The starting design is an antibody Fv with no reliably modelled placement on its target, a bacterial 3-dehydroquinate dehydratase.

Target sequence: MAKFLLLNGPNLNLLGTREPQIYGSQTLAQICDTLREQAKAHGHVLEDFQSNAEHELVERVHRASREGIDFILINPGAFTHTSIALRDALLGVAIPFIEVHLSNVHAREPFRHKSYLSDVARGVIMGLGPKGYALALDAAIHLTQKN

Starting design: VH: QVQLVQSGAEVKKPGSSVKVSCKASGGIFLIYTISWVRQAPGQGLEWMGWIDVFLKKKNYAQKFQGRVIITADESSNTAYMELNSLKSEDTAVYYCAKIKEEESEDLDQMILSGMDIWGQGTMVTVSS VL: DIVLTQTPLSLPVSLGDQASISCRSSQSLLYSKGNNSLHWYLQKPGQSPKLLIYKASNRESGVPDRFSGSGSGTDFTLKISRVEAEDLGVYFCSQNLHNSTYTFGAGTKLELK

Folding the sequences together gives this model.
């Protein structure tokens, strides 16, 4: 049994609240419920946390160490491009993590091309929408089982 | 390259059921949305429903609601379509297809678009 | 339900002709700026449908550049700049605007004169 933590940064609480006519929107809560089921189906536990506040994400990372979290999945939102504090928190607890983005950040504005997390992440998944979370969790399960 | 391979042709009596399979290879089945479309002889295309394998979300055309059951088995990479209470009007070729997913310009959502990979079709004949 | 009306239902052509197929929707298919939930398929005799154009104007990978899609809202057009023998078959438009429920047009048969 491994323990996974999913972190979501600013504005991700708005996911799925836009017009649902085209796809049938998925809220962050619905995505997280599905990921908890995926983890449980493989004999694991997943917890999630979302905040728009940088310090709350930093403190959640700190708590992950004493809670025995084995692997982190993080969609840092805008903090991807700005937060040395989040980078240092992740390095400080030394828990492996996968960086997730719903969009392909390299196809967006130039200021989104730099990540403070990618060079120290175990891997990066981008441009696959909410299904990127499922792939990241599958990868984390694989990597934890080999350890 | 993603491929969808369907089960073979079937001949059924009115009132019975049929279950058509659609096996995916060459990709990651977990992230697919699989659609079912039928075509009666000499007729156009008629959408039946789809399943999002990851979200376990299903959507059925109103015409088939209550008669069609669409499922997916992740362990075998196979989607299924079961049509119950068959009538002669259900005689058709049944296709499965993978739906293309696109990034929304709003960046917070994926959208479904066209059906980019199709199975070869399964002929279902309903006759007494 | 959103109804798609294709015209013409049959389009006789000679090889090398330009061909134009219309799809009219009973409701606007525009769901965001510049994006319409309208797709085009070709079904050759005895084959499964093949996606040609998605979201009104985007050519699917492997589709020749003689195919182009245009239009917005309720009126859409598929054009073939120079018809080749391999282009013969039935063309369908399709939409999936509301809750990603799909409907298809009745089809346009592209055939030799």
């Amino acid at each position: 049994m491994a323990k996974f933590l999913l972190l979501n940064g600013p504005n991700l609480n708005l996911l799925g609240t836009r017009e649902p006519q085209i796809y049938g929107s998925q809220t962050l809560a619905q995505i997280c419920d599905t990921l908890r089921e995926q983890a449980k189906a493989h004999g694991h536990v997943l917890e999630d946390f979302q905040s728009n506040a940088e310090h709350e994400l930093v403190e959640r990372v700190h708590r992950a160490s004493r809670e025995g979290i084995d692997f982190i999945l993080i969609n840092p939102g805008a903090f991807t491009h700005t937060s040395i504090a989040l980078r240092d928190a992740l390095l400080g607890v030394a828990i492996p993590f996968i960086e997730v983005h719903l969009s392909n950040v390299h196809a967006r504005e130039p200021f989104r091309h730099k990540s403070y997390l990618s060079d120290v992440a175990r891997g990066v998944i981008m441009g696959l929408g909410p299904k990127g979370y499922a792939l990241a969790l599958d990868a984390a399960i694989h990597l934890t089982q080999k350890n | 390259q993603v491929q969808l391979v369907q089960s073979g042709a079937e001949v059924k009596k009115p009132g019975s059921s049929v279950k058509v399979s659609c096996k995916a290879s060459g990709g990651i089945f977990l992230i697919y949305t699989i659609s079912w479309v039928r075509q009666a002889p000499g007729q156009g295309l008629e959408w039946m429903g789809w399943i999002d394998v990851f979200l376990k979300k299903k959507n059925y055309a109103q015409k088939f609601q209550g008669r069609v059951i669409i499922t997916a088995d992740e362990s075998s990479n196979t989607a299924y379509m079961e049509l119950n209470s068959l009538k002669s009007e259900d005689t058709a070729v049944y296709y499965c297809a993978k739906i293309k997913e696109e990034e929304s310009e709003d960046l917070d959502q994926m959208i479904l678009s066209g059906m980019d990979i199709w199975g070869q079709g399964t002929m279902v004949t309903v006759s007494s | 339900d959103i109804v798609l009306t294709q015209t013409p239902l049959s389009l006789p052509v000679s090889l090398g002709d330009q061909a134009s197929i219309s799809c009219r929707s009973s409701q606007s298919l525009l769901y965001s700026k510049g994006n319409n939930s309208l797709h085009w398929y070709l079904q050759k005799p005895g084959q499964s449908p093949k996606l040609l154009i998605y979201k009104a104007s985007n050519r699917e990978s492997g589709v020749p550049d003689r195919f182009s899609g245009s239009g917005s809202g309720t009126d859409f057009t598929l054009k073939i700049s120079r018809v080749e023998a391999e282009d013969l078959g039935v063309y369908f438009c399709s939409q999936n605007l509301h809750n990603s429920t799909y409907t298809f047009g009745a089809g346009t048969k592209l055939e030799l004169k």

All structures here are predicted, and every effect on binding reflects a model's assessment of the interface, not an experiment. Antibody residues carry H: or L: for the heavy or light chain and are numbered sequentially along each. Residues without a prefix belong to the target.

How does a design fare with H:I31→Q in CDR-H1, H:M110→I and H:L112→W in CDR-H3, and L:N99→Q in CDR-L3? It scores below the start. Neither has a dependable pose, so contacts cannot explain the drop, and no single substitution can be blamed.

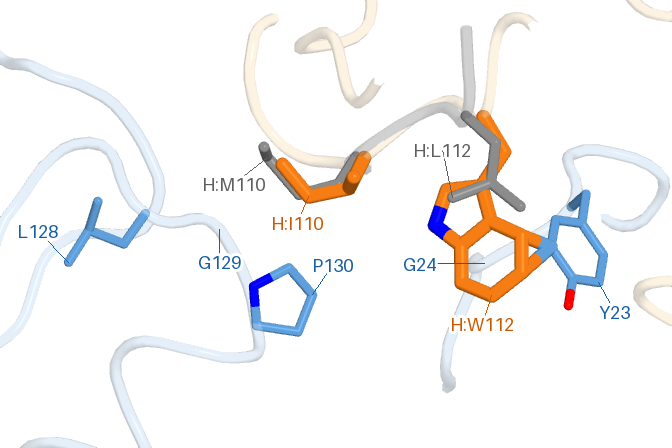
H:M110→I and H:L112→W near Y23, G24, L128 and P130, with old side chains gray, new ones orange and target residues blue. Each close-up shows one of several predicted models, with close polar atoms joined by dashes; a bond that most other predictions lack is treated as absent in the text.

What follows from H:I111→S in CDR-H3 together with L:L97→V in CDR-L3? The pair is predicted to be neutral. Both side chains shrink and the first turns polar, but the placement remains uncertain. The start stays the running best.

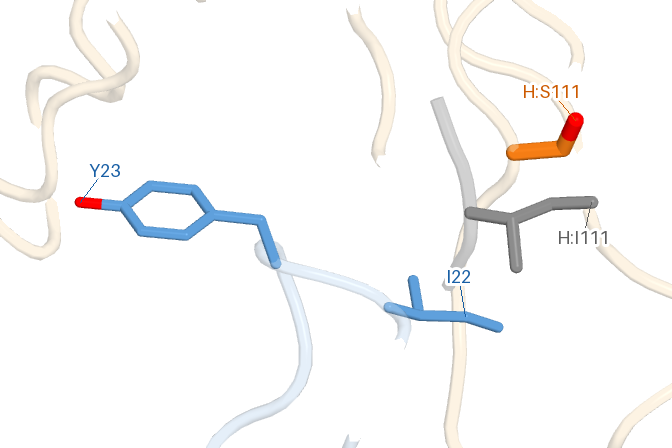
H:I111→S with target residues I22 and Y23.

What do H:L30→F in CDR-H1 and L:Y31→F in CDR-L1 do? The design scores about level with the start and is not kept. Adding a ring in one loop and removing a hydroxyl in the other leaves the pose unresolved.

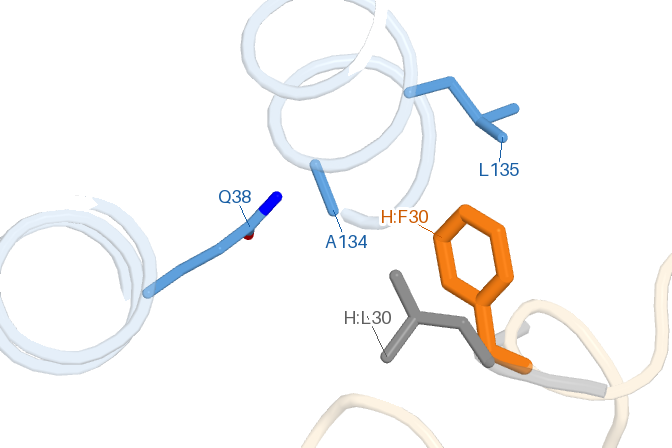
H:L30→F with target residues Q38, A134 and L135.

How does H:E101→P in CDR-H3 compare? It is predicted to weaken binding. Proline removes a negative charge and constrains the backbone. Either could matter, but there are no trustworthy contacts to decide between them.

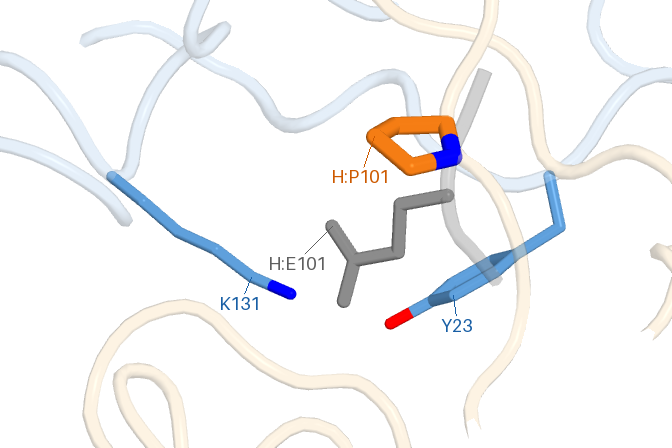
H:E101→P with target residues Y23 and K131.

What happens with H:I31→R in CDR-H1 and H:D108→V in CDR-H3? This design is less likely to bind than the start, by the model. It trades a hydrophobic residue for a basic one and an acid for a hydrophobic one. With the pose still unsettled, the cause is unknown.

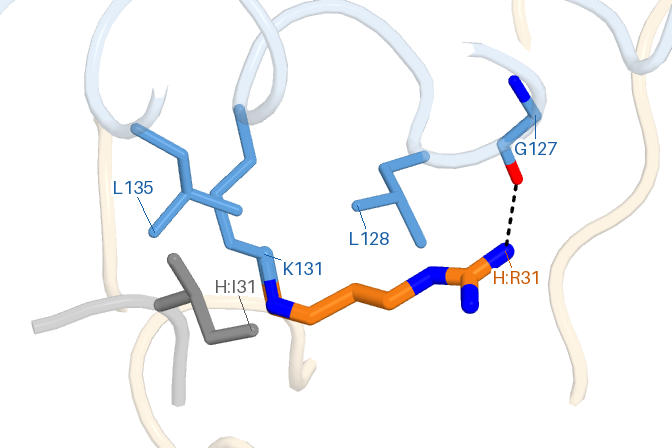
H:I31→R with target residues G127, L128, K131 and L135.

What is the effect of H:D52→W in CDR-H2? It is predicted to be deleterious. A small acid becomes a bulky aromatic, so lost charge or crowding may be responsible, though no reliable pose supports either reading.

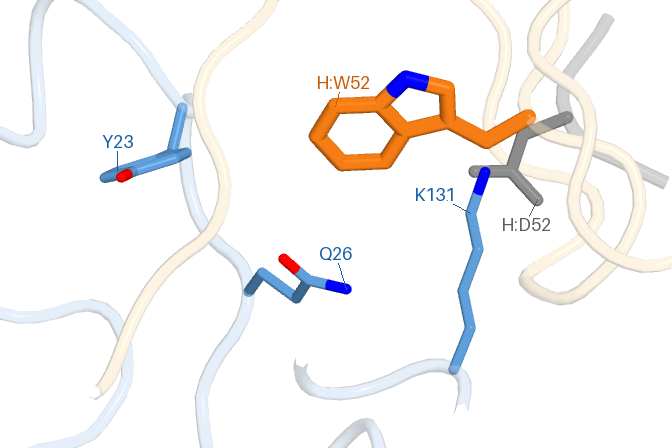
H:D52→W with target residues Y23, Q26 and K131.

And H:D52→Y, combined with H:I111→W in CDR-H3? This design scores below the start, which remains the running best. There is again no dependable pose. The result fits a preference for aspartate over a ring at H:52, but the second substitution clouds that inference.

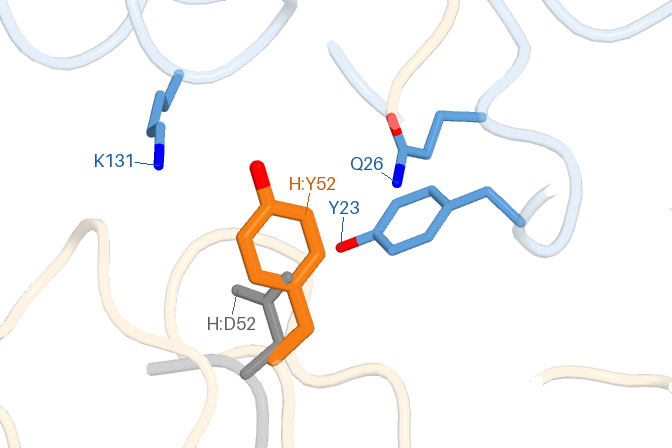
H:D52→Y with target residues Y23, Q26 and K131.

Where do H:Q109→R in CDR-H3 and L:L97→I in CDR-L3 leave the design? It scores above the start and becomes the running best. A credible pose now appears, in which H:R109 hydrogen-bonds to the backbone of R18 and L:I97 grazes I22. Arginine's long reach and donor groups suit the exposed carbonyls of a loop, so it may help anchor the antibody, although the two substitutions are not tested apart.

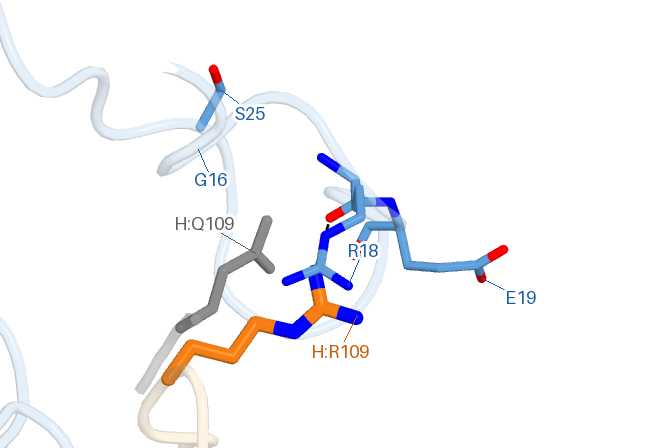
H:Q109→R with target residues G16, R18, E19 and S25.

What does H:L55→F in CDR-H2 change? It is predicted to strengthen binding greatly and is carried forward. The leucine rests only against Q26. Phenylalanine keeps that contact and reaches the target's helical residues I31, T34, P130 and K131, so its broad ring probably fills space that leucine leaves open.

That appears to outweigh losses elsewhere. H:F54 leaves K131, H:K57 loses its hydrogen bond to the S25 backbone, and L:N99 loses its backbone hydrogen bond with Q21.

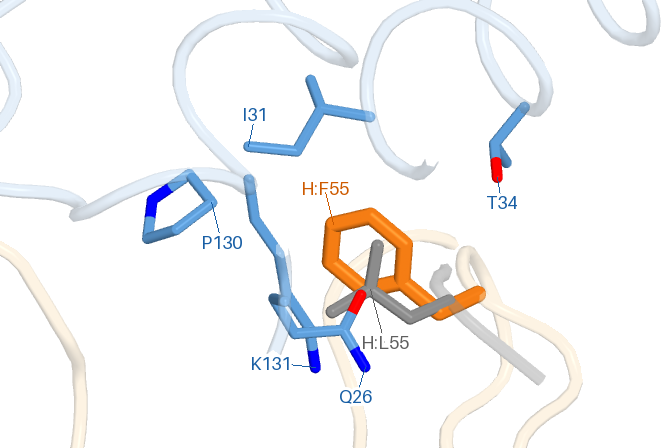
H:L55→F with target residues Q26, I31, T34, P130 and K131.

How do H:F54→Y in CDR-H2 and H:L107→T in CDR-H3 fare together? By the model, the design is more likely to bind, and it becomes the running best. The ring at H:54 still lies against T34, Q38 and A134, giving up L35 but adding a hydrogen bond to Q38. H:T107 touches S103 and R108 just as the leucine does. Both substitutions bring a hydroxyl to partly polar surroundings, and either could account for the gain.

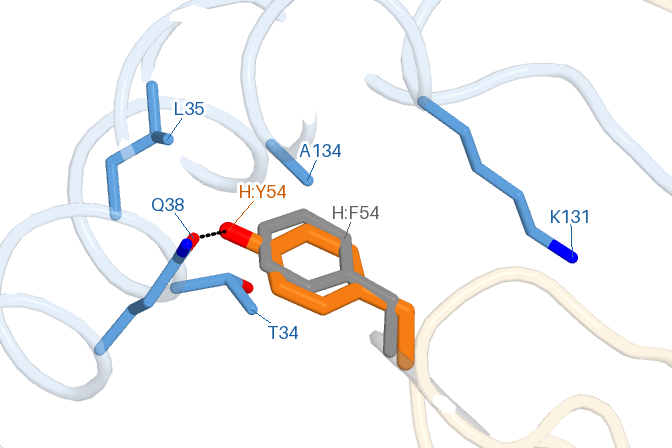
H:F54→Y with target residues T34, L35, Q38, K131 and A134.

What comes of H:I31→V in CDR-H1 with H:D106→G in CDR-H3? Predicted binding is essentially unchanged, and the running best stands. Like isoleucine, H:V31 nestles against K131 and L135 and hydrogen-bonds to K131 through its backbone. Glycine removes an acid that sits close to the similarly charged E19, and makes no lasting contact itself. Meanwhile H:E101 gains packing on Y23 and H:E103 loses packing on S103. Any relief of repulsion brings no net benefit.

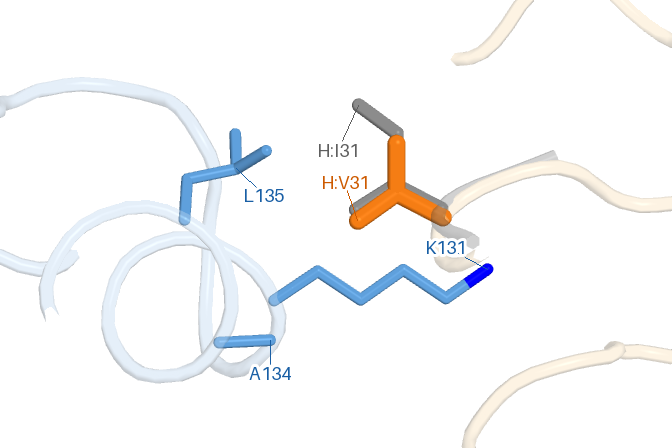
H:I31→V with target residues K131, A134 and L135.

What about H:I31→F on its own? It scores below the running best. The phenylalanine keeps the backbone hydrogen bond and the packing on K131 and L135, but nearby H:I28 loses touch with L135. The ring may crowd its neighbour. A preference for a compact aliphatic residue here would also fit the valine, glutamine and arginine designs, though each of those carries other changes.

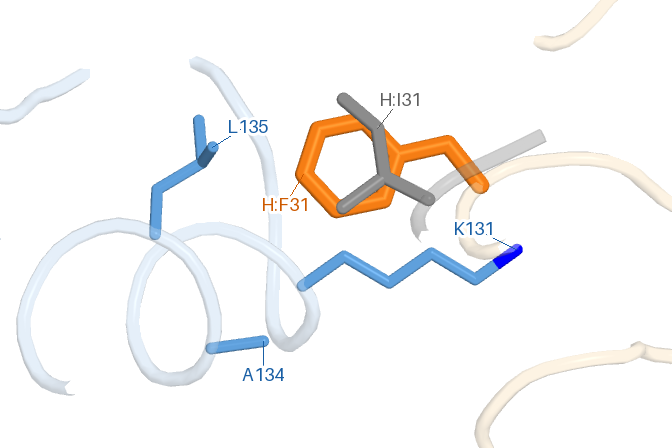
H:I31→F with target residues K131, A134 and L135.

How does the model judge H:I28→Y and H:L30→N, both in CDR-H1? They are predicted to be neutral and are not kept. H:I28 leans on L135 and H:L30 brushes Q38 and A134, whereas neither replacement holds a steady contact. This edge of the interface seems to contribute little in the current pose.

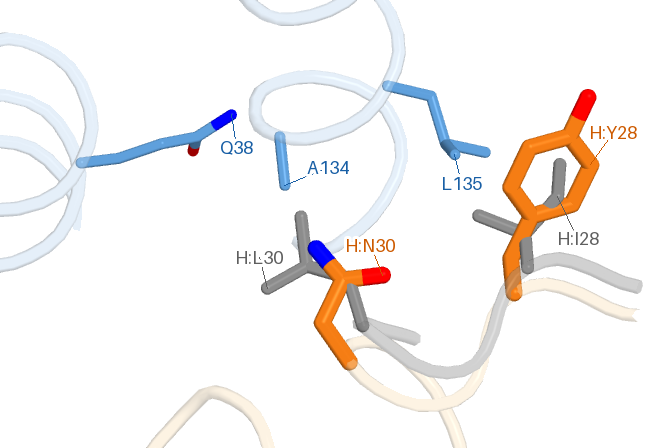
H:I28→Y and H:L30→N with target residues Q38, A134 and L135.

What does H:I28→L do alone? It scores on a par with the running best, which stays in place. Leucine only skims L135, where isoleucine sits more firmly, again suggesting that little depends on this contact.

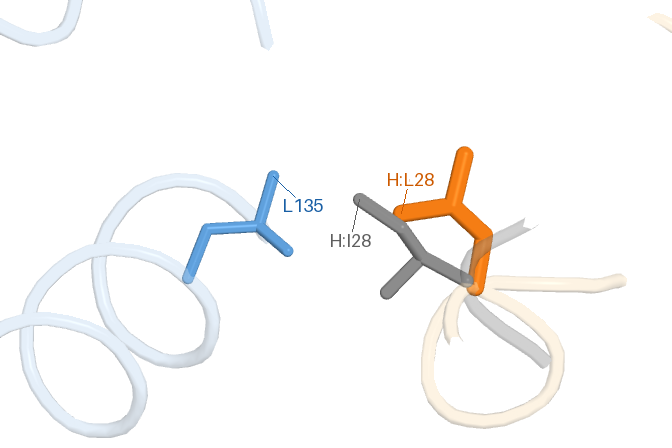
H:I28→L with target residue L135.

What results from combining H:I28→L, H:I31→V, H:Y54→F and, in CDR-H3, H:E103→F? The set is predicted to be beneficial and gives a new running best. The pose shifts. H:E103 touches S103 and G127 and hydrogen-bonds to the N104 backbone, while its replacement spreads over L102, S103, L128, G129 and P130, a largely nonpolar patch suited to a ring. H:F54 gives up Q38 and its hydrogen bond, keeps T34 and A134, and adds the target's I31, P130 and K131.

H:L28 now lies along A134, L135 and D138, H:V31 preserves the isoleucine's contacts, and H:L30 settles against T34 and Q38. H:F55 trades the target's I31 and T34 for Y23, and H:M110 leaves L128. Better nonpolar coverage is a plausible reason for the gain, but no one substitution can take the credit.

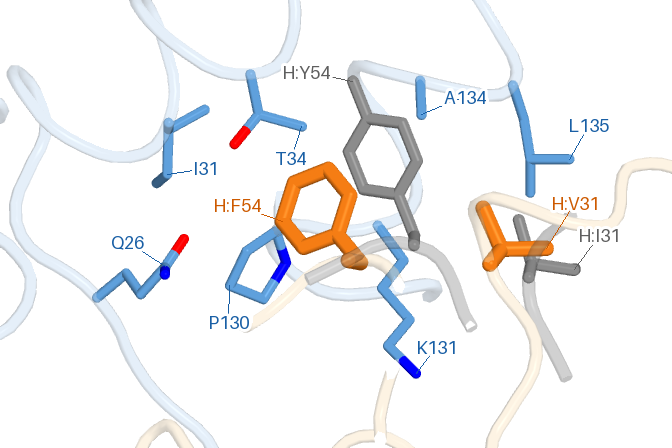
H:Y54→F and H:I31→V with target residues I31, T34, P130, K131, A134 and L135.

What is the outcome of H:F55→N in CDR-H2 with H:M110→D in CDR-H3? The design scores far below the running best and is dropped. It no longer has a reliable pose. In the running best, H:F55 covers Y23 through Q26, P130 and K131, with a backbone hydrogen bond to Q26. H:M110 lies against G24 and P130 and hydrogen-bonds to G24 backbone to backbone. Short polar side chains probably cannot replace this packing and are costly to bury, though their separate effects are unknown.

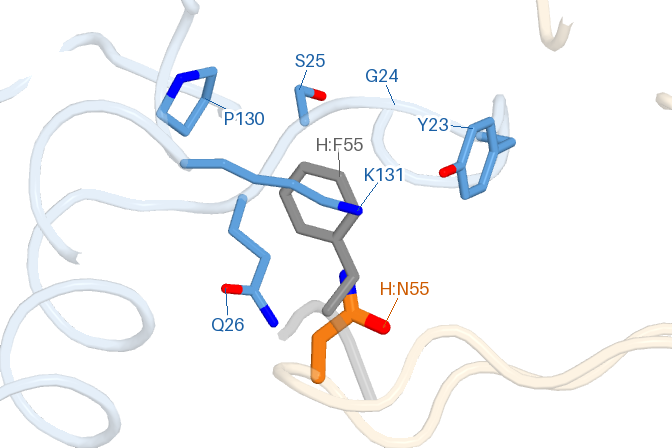
H:F55→N laid onto the earlier design's pose, with target residues Y23, G24, S25, Q26, P130 and K131.

The best design overall carries H:I28→L, H:I31→V, H:L55→F, H:E103→F, H:L107→T, H:Q109→R and L:L97→I, with H:54 back at its original phenylalanine. It scores far above the start, and its interface is predicted with confidence.

Final design: VH: QVQLVQSGAEVKKPGSSVKVSCKASGGLFLVYTISWVRQAPGQGLEWMGWIDVFFKKKNYAQKFQGRVIITADESSNTAYMELNSLKSEDTAVYYCAKIKEEFSEDTDRMILSGMDIWGQGTMVTVSS VL: DIVLTQTPLSLPVSLGDQASISCRSSQSLLYSKGNNSLHWYLQKPGQSPKLLIYKASNRESGVPDRFSGSGSGTDFTLKISRVEAEDLGVYFCSQNIHNSTYTFGAGTKLELK

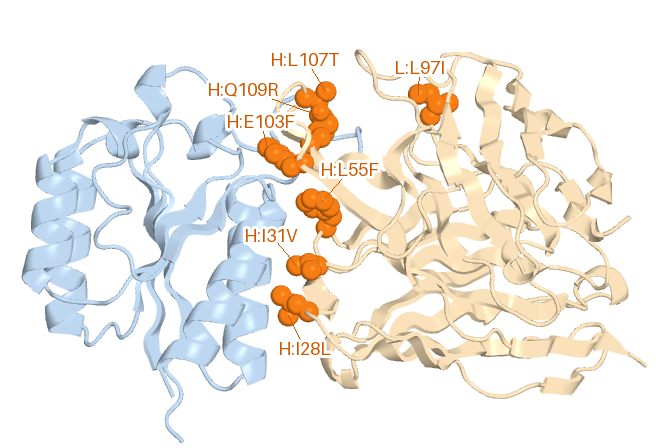
The whole final complex, with the target pale blue, the binder pale orange and side chains that differ from the start as orange spheres.

On this target, the predictions favor heavy-chain packing across the Y23 loop and the helical surface around P130 and K131. The clearest preference is for phenylalanine at H:55. An aromatic at H:54, phenylalanine at H:103 and methionine at H:110 extend that cover, while H:W50 and H:L112 lie against Y23. A compact aliphatic residue suits H:31, and H:28 and H:30 appear more tolerant.

Polar contacts complete the modelled interface. H:D52 and H:E101 each hydrogen-bond to Y23 and form a salt bridge with K131, which suggests keeping both acidic. Arginine at H:109 bonds to S25 and the backbones of R18, E19 and I22, H:K56 pairs with E37, and H:E105 bonds to the N104 backbone. The predictions disfavor large rings at H:31 or H:52, proline at H:101, and short polar residues placed together at H:55 and H:110.